A phenylalanine on a helix is the landmark of this site on a putative pterin-4-alpha-carbinolamine dehydratase from Bacteroidota. The site continues along that helix and takes in nearby strands, including one close to the target's N-terminus.

Target sequence: MTNRQLSPSDNSNSSGTGDGKWTEQDNKLYRKFQFKNFSEAFAFMTRVALEAEKMDHHPLWTNVYNTVEVWLSTHSAGDIVTEKDRQLAKKMDVMV

Starting minibinder, 63 residues: EIKTYTDYDKDDRIVAVEGYDEDGNLLLRAEFPPDEPYAILYTYDENGKLRSKRIYYDAERNQ

Predicted complex (target, then binder):
């Protein structure tokens, strides 16, 4: 009875990647994601966590109910935005 | 490449997310008990042994 769906590994299911949802301020990329409920929000975070581990690059983020807020910067580069942050942002955009 | 699967029940509710490495080893499984405001996260080491099991609650009780 359980249906299984493979998450995209590229931008094949791009939902408007880089459509202006990320803002760059104070040396961080920021985006707020909203989902139907907690399970959808946490499932998203779980999918991202797997990609973050692969990249060895992790977001600063919060989850409250259906909302995930994300701040991306690179601590080892002096807490600024780097290409790793931009790559992770693009990955998150396609994992919604 | 890591492969990530999302599992749904017959009512289209999320029940699990699983990530596998390129060799087919399970790296991580998140479970979502029906109608509950929490998730159960299992992580595994490179040999497939359970490393941790943690419960994550909604920071604000699900309303």
């Amino acid at each position: 009875m359980t249906n299984r769906q493979l998450s995209p590994s590229d931008n094949s299911n791009s939902s408007g990647t880089g459509d202006g949802k990320w803002t760059e301020q104070d040396n961080k990329l920021y985006r707020k994601f909203q989902f139907k409920n907690f399970s959808e929000a946490f499932a998203f975070m779980t999918r991202v966590a797997l990609e973050a581990e692969k990249m060895d690059h992790h977001p600063l983020w919060t989850n409250v109910y259906n909302t995930v807020e994300v701040w991306l910067s690179t601590h080892s580069a002096g807490d600024i935005v780097t290409e790793k942050d931009r790559q992770l942002a693009k990955k998150m955009d396609v994992m919604v | 490449e890591i492969k990530t699967y999302t599992d749904y029940d017959k009512d289209d509710r999320i029940v699990a997310v699983e990530g596998y490495d390129e060799d087919g080893n399970l790296l991580l499984r998140a479970e979502f008990p029906p109608d509950e405001p929490y998730a159960i996260l299992y992580t595994y080491d490179e040999n497939g042994k359970l490393r941790s099991k943690r419960i994550y609650y909604d920071a604000e009780r699900n309303q």

All structures and binding effects here are computed, not measured. Initially, the binder's first strand pairs with target N3, Q5 and S7, while its sheet covers the helix around target F42, T46 and L50. Each candidate adds substitutions to the best design so far.

## Candidate 1

Against the target, the E1D, L28M, D58S form is predicted to perform far better than the starting design. Binder E1 sat near the like charge of target D10, whereas D1 forms a salt bridge with target K54. On strand 3, the longer M28 keeps leucine's contact with target L50 and also reaches T46. Loop residue S58 stays against target F38 but loses aspartate's contacts with Y65. Better charge pairing and broader packing may explain the gain. All three substitutions carry forward.

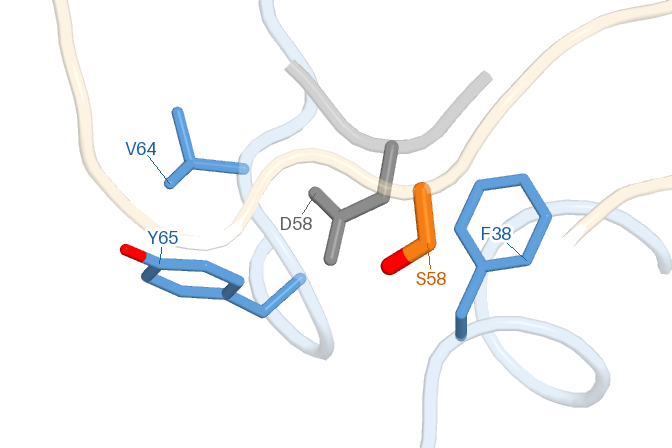
D58S beside target F38, V64 and Y65, with the old side chain gray, the new one orange and target residues blue. The close-ups each come from a single predicted structure, whose polar contacts are dashed; some don't hold up in repeat predictions, and the text doesn't count them.

## Candidate 2

Introduced together, D1E, K53L and S58D are a large setback for predicted binding. Glutamate at position 1 only grazes target K54, and the salt bridge disappears. D58 regains packing against target Y65, while position 53, on strand 5, has no lasting target contact either way. The lost bridge is a plausible cause: equal charge does not guarantee equal geometry.

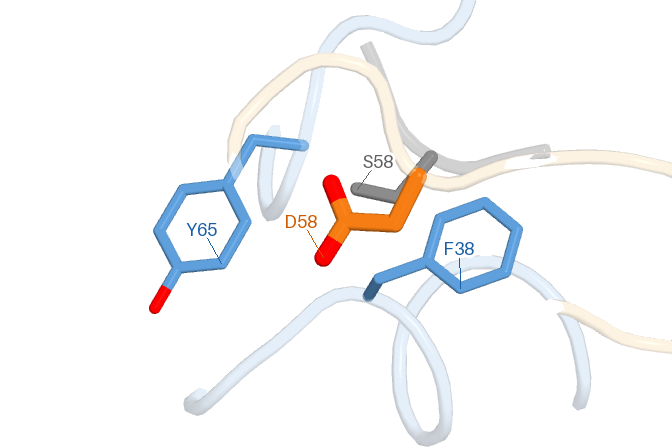
S58D with target F38 and Y65.

## Candidate 3

Y8F, M28E and E60N render the binder far less potent in the prediction. It has no reliable placement, so new contacts cannot be read. Y8 bonded to target N3 through its backbone, which phenylalanine could also do, and loop residue E60 had no stable contact. Suspicion falls on M28E, which puts a charge where methionine lay against target T46 and L50.

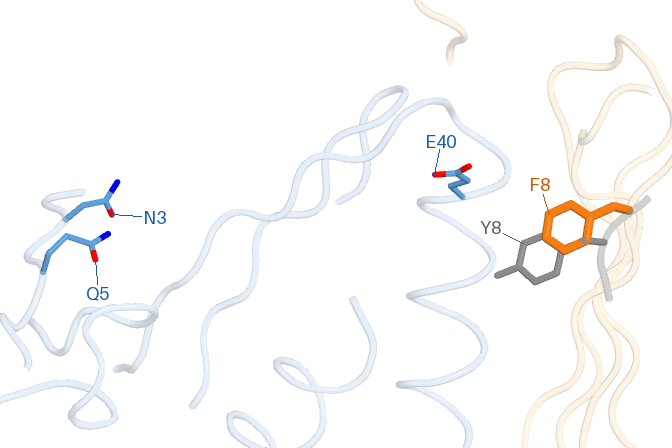
Y8F with target N3, Q5 and E40.

## Candidate 4

The D7F, V17I, N47D form is predicted to perform far worse than the best design so far, and its pose is uncertain. F7 cannot keep aspartate's salt bridge with target R4. On strand 2, isoleucine may crowd the spot where V17 met target A43 and T46. Loop residue N47 had no steady partner.

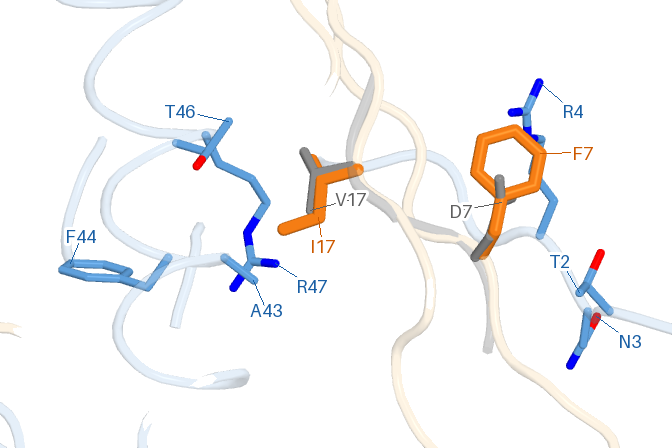
V17I and D7F laid onto the earlier pose, with target residues including R4, A43 and T46.

## Candidate 5

In this binder, F32I, Y56F and R61V are neutral for predicted binding. Loop residue I32 covers target S39, F42 and A43 as phenylalanine did, and F56 stays against target F42 without tyrosine's hydroxyl. V61 gives up only glancing contacts with target V64 and Y65. Preserved hydrophobic packing fits the result, and the substitutions are not kept.

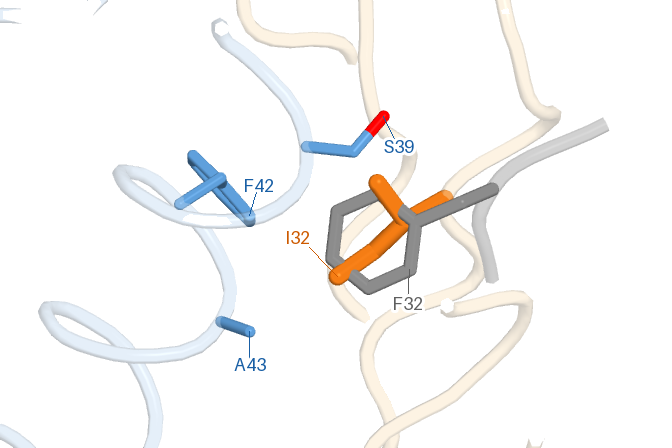
F32I with target S39, F42 and A43.

## Candidate 6

D12G, S58D and E60R leave the binder's predicted potency about the same. D58 and R60 both gain packing against target Y65, with no net benefit, while loop position 12 stays off the interface. Since S58D is tolerated here, it becomes a weaker suspect for candidate 2. The best design so far is unchanged.

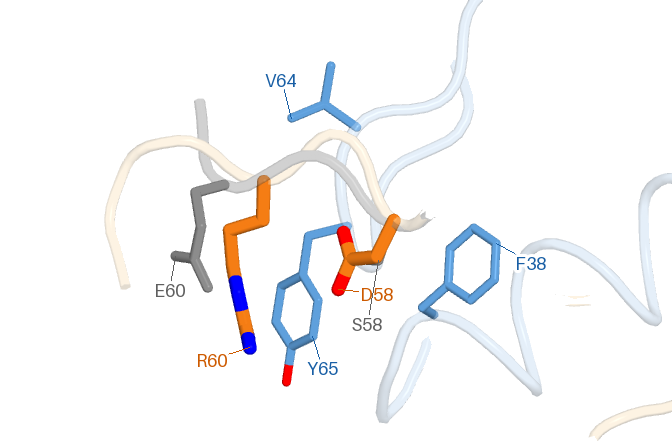
S58D and E60R with target F38, V64 and Y65.

## Candidate 7

Against the target, the D12G, D23N, D35G form is predicted to perform better than the best design so far. None of these loop positions holds a target contact before or after, so contacts do not explain the gain. Removing negative charge or letting the loops turn more freely might contribute. All three carry forward.

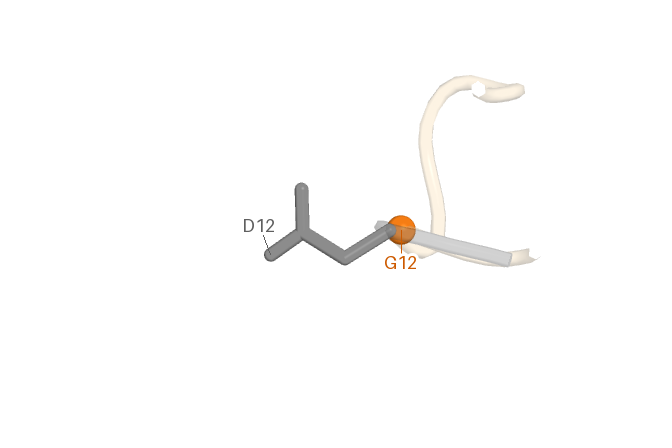
D12G, with no target residue close enough to draw.

## Candidate 8

Introduced together, D7Y, Y38R and Y57T are a neutral change for modelled binding. Target R4 loses its salt bridges to both binder D7 and E18. Binder positions 38 and 57 still only brush target F38. New contacts elsewhere, including a backbone hydrogen bond from S58 to target Y65, may compensate. The set is not kept, but it suggests that the R4 bridges are dispensable in some settings.

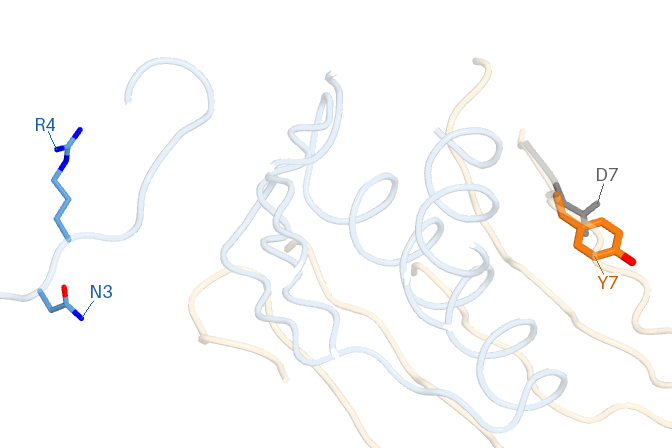
D7Y with target N3 and R4.

## Candidate 9

K3R and Y5V, both on strand 1, sharply reduce the binder's predicted potency. Y5 lay against target R4 and L6, and K3 skimmed L6, but neither replacement holds a contact. The binder shifts, and its T4 loses hydrogen bonds and packing with target S7. The large ring at position 5 may help keep the paired strands aligned.

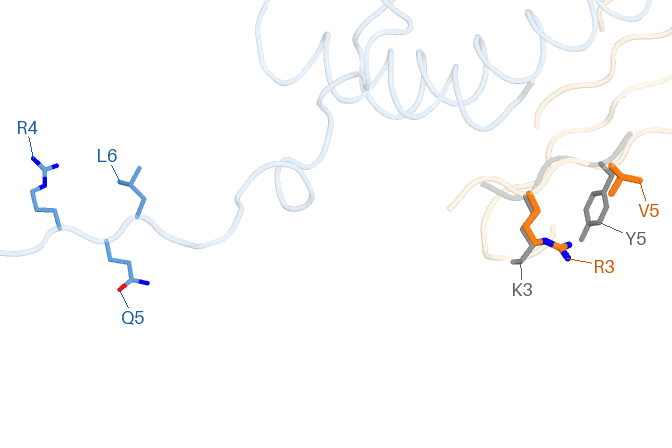
Y5V and K3R with target R4, Q5 and L6.

## Candidate 10

The P34E, Y56F form is predicted to outperform the best design so far. Loop position 34 has no lasting target contact in either form, and position 56 keeps its ring against target F42. Phenylalanine suits that nonpolar neighbor, but Y56F also appeared in neutral candidate 5, and the contacts do not reveal the source of the gain. Both substitutions carry forward.

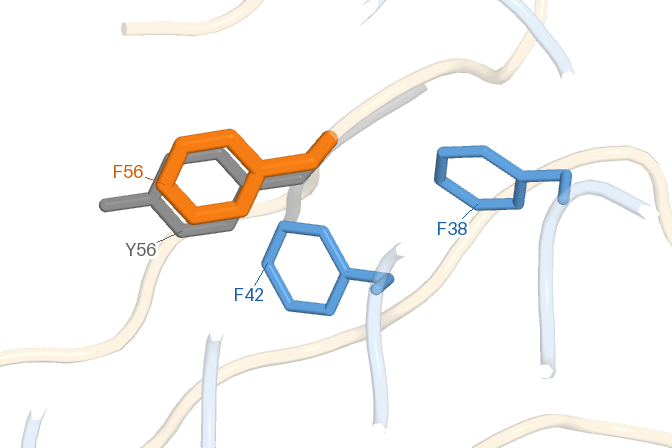
Y56F with target F38 and F42.

## Candidate 11

In this binder, I2L, D7E and G19L are a major setback for predicted binding, leaving no dependable pose. I2 rested on target L50 and K54, D7 paired with target R4, and G19 on strand 2 lay just within reach of target L50. The first two substitutions conserve chemistry but alter shape. The third adds a whole side chain, which may not fit beside the helix.

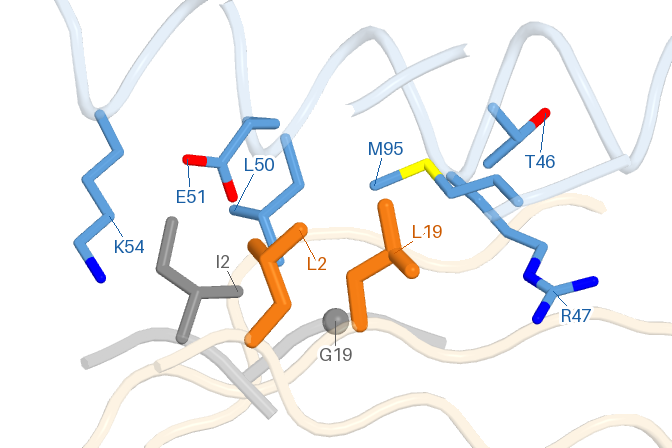
I2L and G19L with target residues including T46, R47, L50 and K54.

## Candidate 12

Y8D, L27F and F32M make the binder far less potent by computation, and its placement is unresolved. Aspartate favors strands less than tyrosine does and may weaken backbone pairing with target N3. The other substitutions reshape side chains that met the helix, L27 at target L50 and F32 around target F42. Any of them could be responsible.

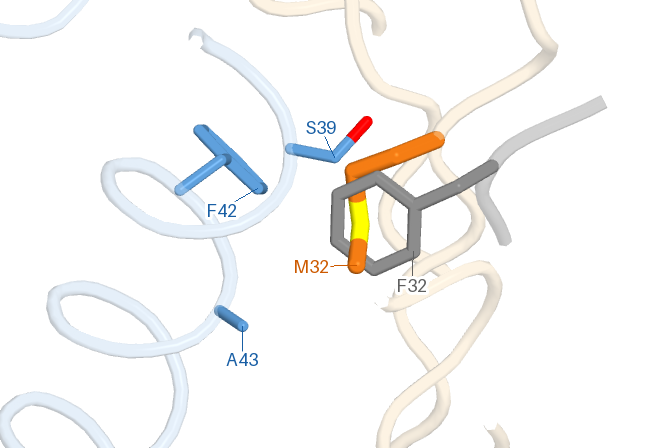
F32M with target S39, F42 and A43.

## Candidate 13

Against the target, the Y5F, D7L, N62D form is expected to perform far worse than the best design so far. The pose shifts, F5 and L7 lose hold of the target's N-terminal strand, and binder T4 parts from target S7, as in candidate 9. Binder N62 had made hydrogen bonds with target N63, whereas D62 merely grazes target Y65. Both ends of the binder thus lose backbone pairing, which probably contributes.

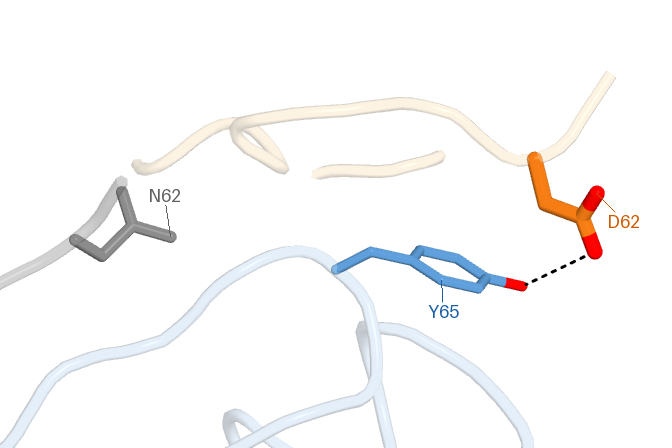
N62D near target Y65, with the old binder laid onto the new pose.

## Candidate 14

Together, E18R and A30G are a large setback for modelled binding, and no convincing pose emerges. E18 on strand 2 formed a salt bridge with target R4, which arginine would be expected to repel. Glycine removes the methyl group that touched target F42 and T46 and may also loosen strand 3.

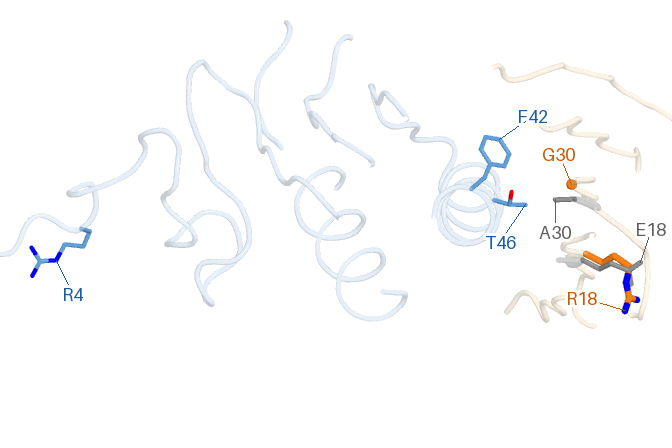
A30G and E18R with target R4, F42 and T46.

## Candidate 15

D1M, N23D and E60R render the binder far less potent in the model. Uncharged M1 cannot form the salt bridge with target K54. Position 23 remains off the interface, and position 60 only skims it. As in candidate 2, a large drop accompanies the loss of D1, although neither candidate tests it alone.

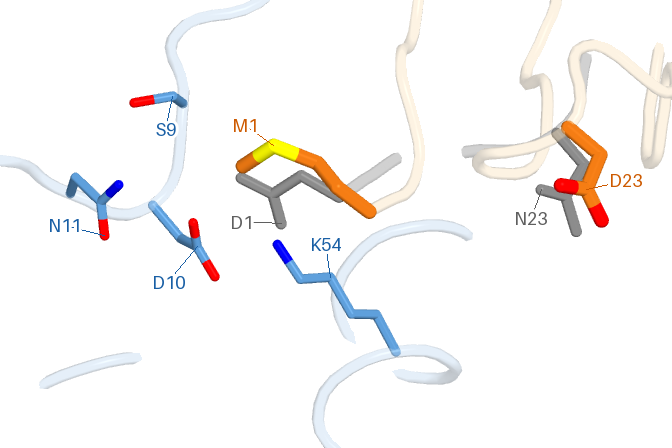
D1M and N23D with target S9, D10, N11 and K54.

## Candidate 16

The I14R, F56Q, S58P form is predicted to fare far worse than the best design so far and cannot be placed reliably. Polar side chains replace I14, a loop residue against target E40 and A43, and F56, against target F42. Proline also constrains the backbone where S58 bonded to target Y65. Both lost hydrophobic packing and a distorted loop are plausible causes.

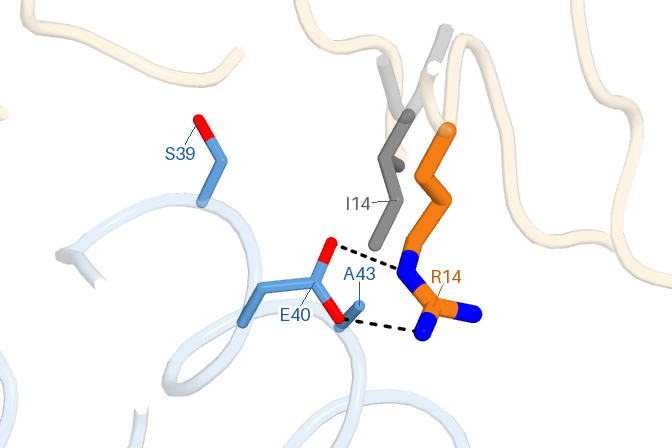
I14R with target S39, E40 and A43.

## Candidate 17

Introduced into this binder, M28I, F56R and E60R are a severe setback for predicted binding. Branched I28 keeps target T46 and L50 but misses A49, which methionine reaches in the best design so far. R56 still lies against target F42, but brings a charge in place of an aromatic ring. Since E60R was tolerated in candidate 6, the other two seem likelier causes.

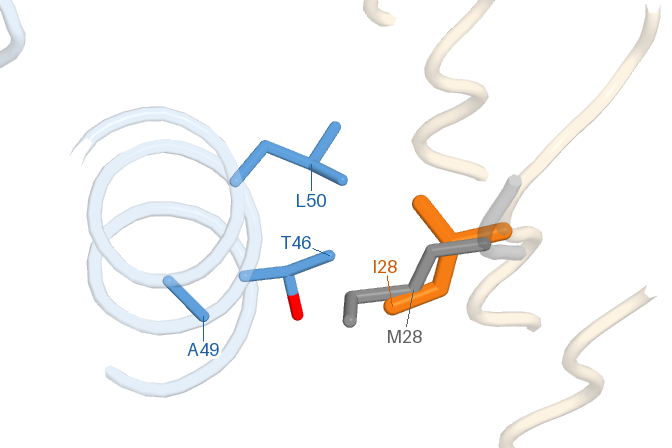
M28I with target T46, A49 and L50.

## Candidate 18

V17L, F56R and S58D greatly lower the binder's predicted potency, and it adopts a different pose. Position 17 moves from target A43 and T46 to F42, M45 and W61. R56 leaves target F42 and lands near the like charge of R47, while D58 pairs with target K54. These new contacts probably reflect a disrupted fit along the helix.

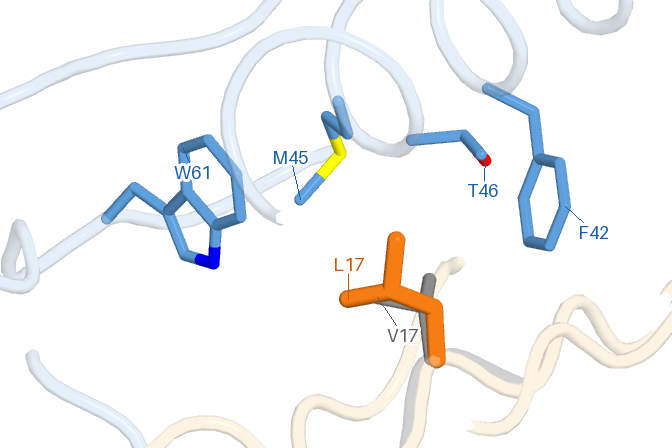
V17L with target F42, M45, T46 and W61, the old binder laid onto the new pose.

## What the predictions favor

The overall best is candidate 10, predicted to bind far better than the start. It carries E1D, D12G, D23N, L28M, P34E, D35G, Y56F and D58S.

Final sequence: DIKTYTDYDKDGRIVAVEGYDENGNLLMRAEFPEGEPYAILYTYDENGKLRSKRIFYSAERNQ

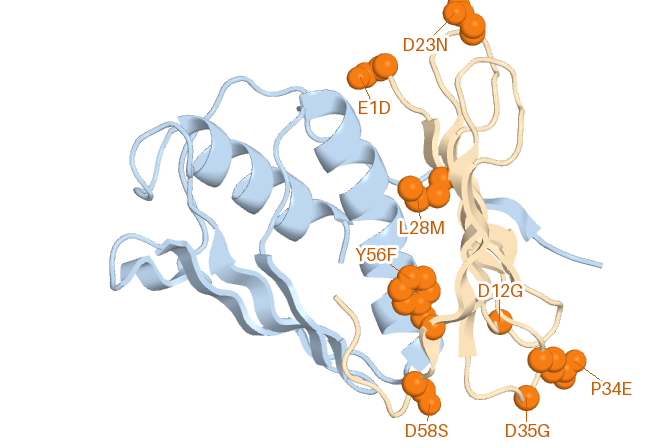
The final complex, with the target pale blue, the binder pale orange and side chains that differ from the start as orange spheres.

Because substitutions always came in groups, preferences at single positions are inferences. The predictions favor a binder strand whose backbone at T4, T6 and Y8 pairs with target S7, Q5 and N3, with tyrosine at position 5 lying over target R4 and L6. At the edges, they favor aspartate at position 1 facing target K54, and hydrogen bonding from binder N62 to target N63. Binder D7 and E18 complement target R4, although those bridges can be lost without a net cost.

Along the helix, the predictions favor closely fitted hydrophobic side chains: binder I2, L27 and M28 around target L50, I14 against A43, compact V17 and A30 against T46, and F32 and F56 around F42. Position 32 also appears to accept isoleucine. The things to avoid are charged or polar residues in this patch, extra bulk at binder positions 17 and 19, and substitutions that pull the paired strands apart.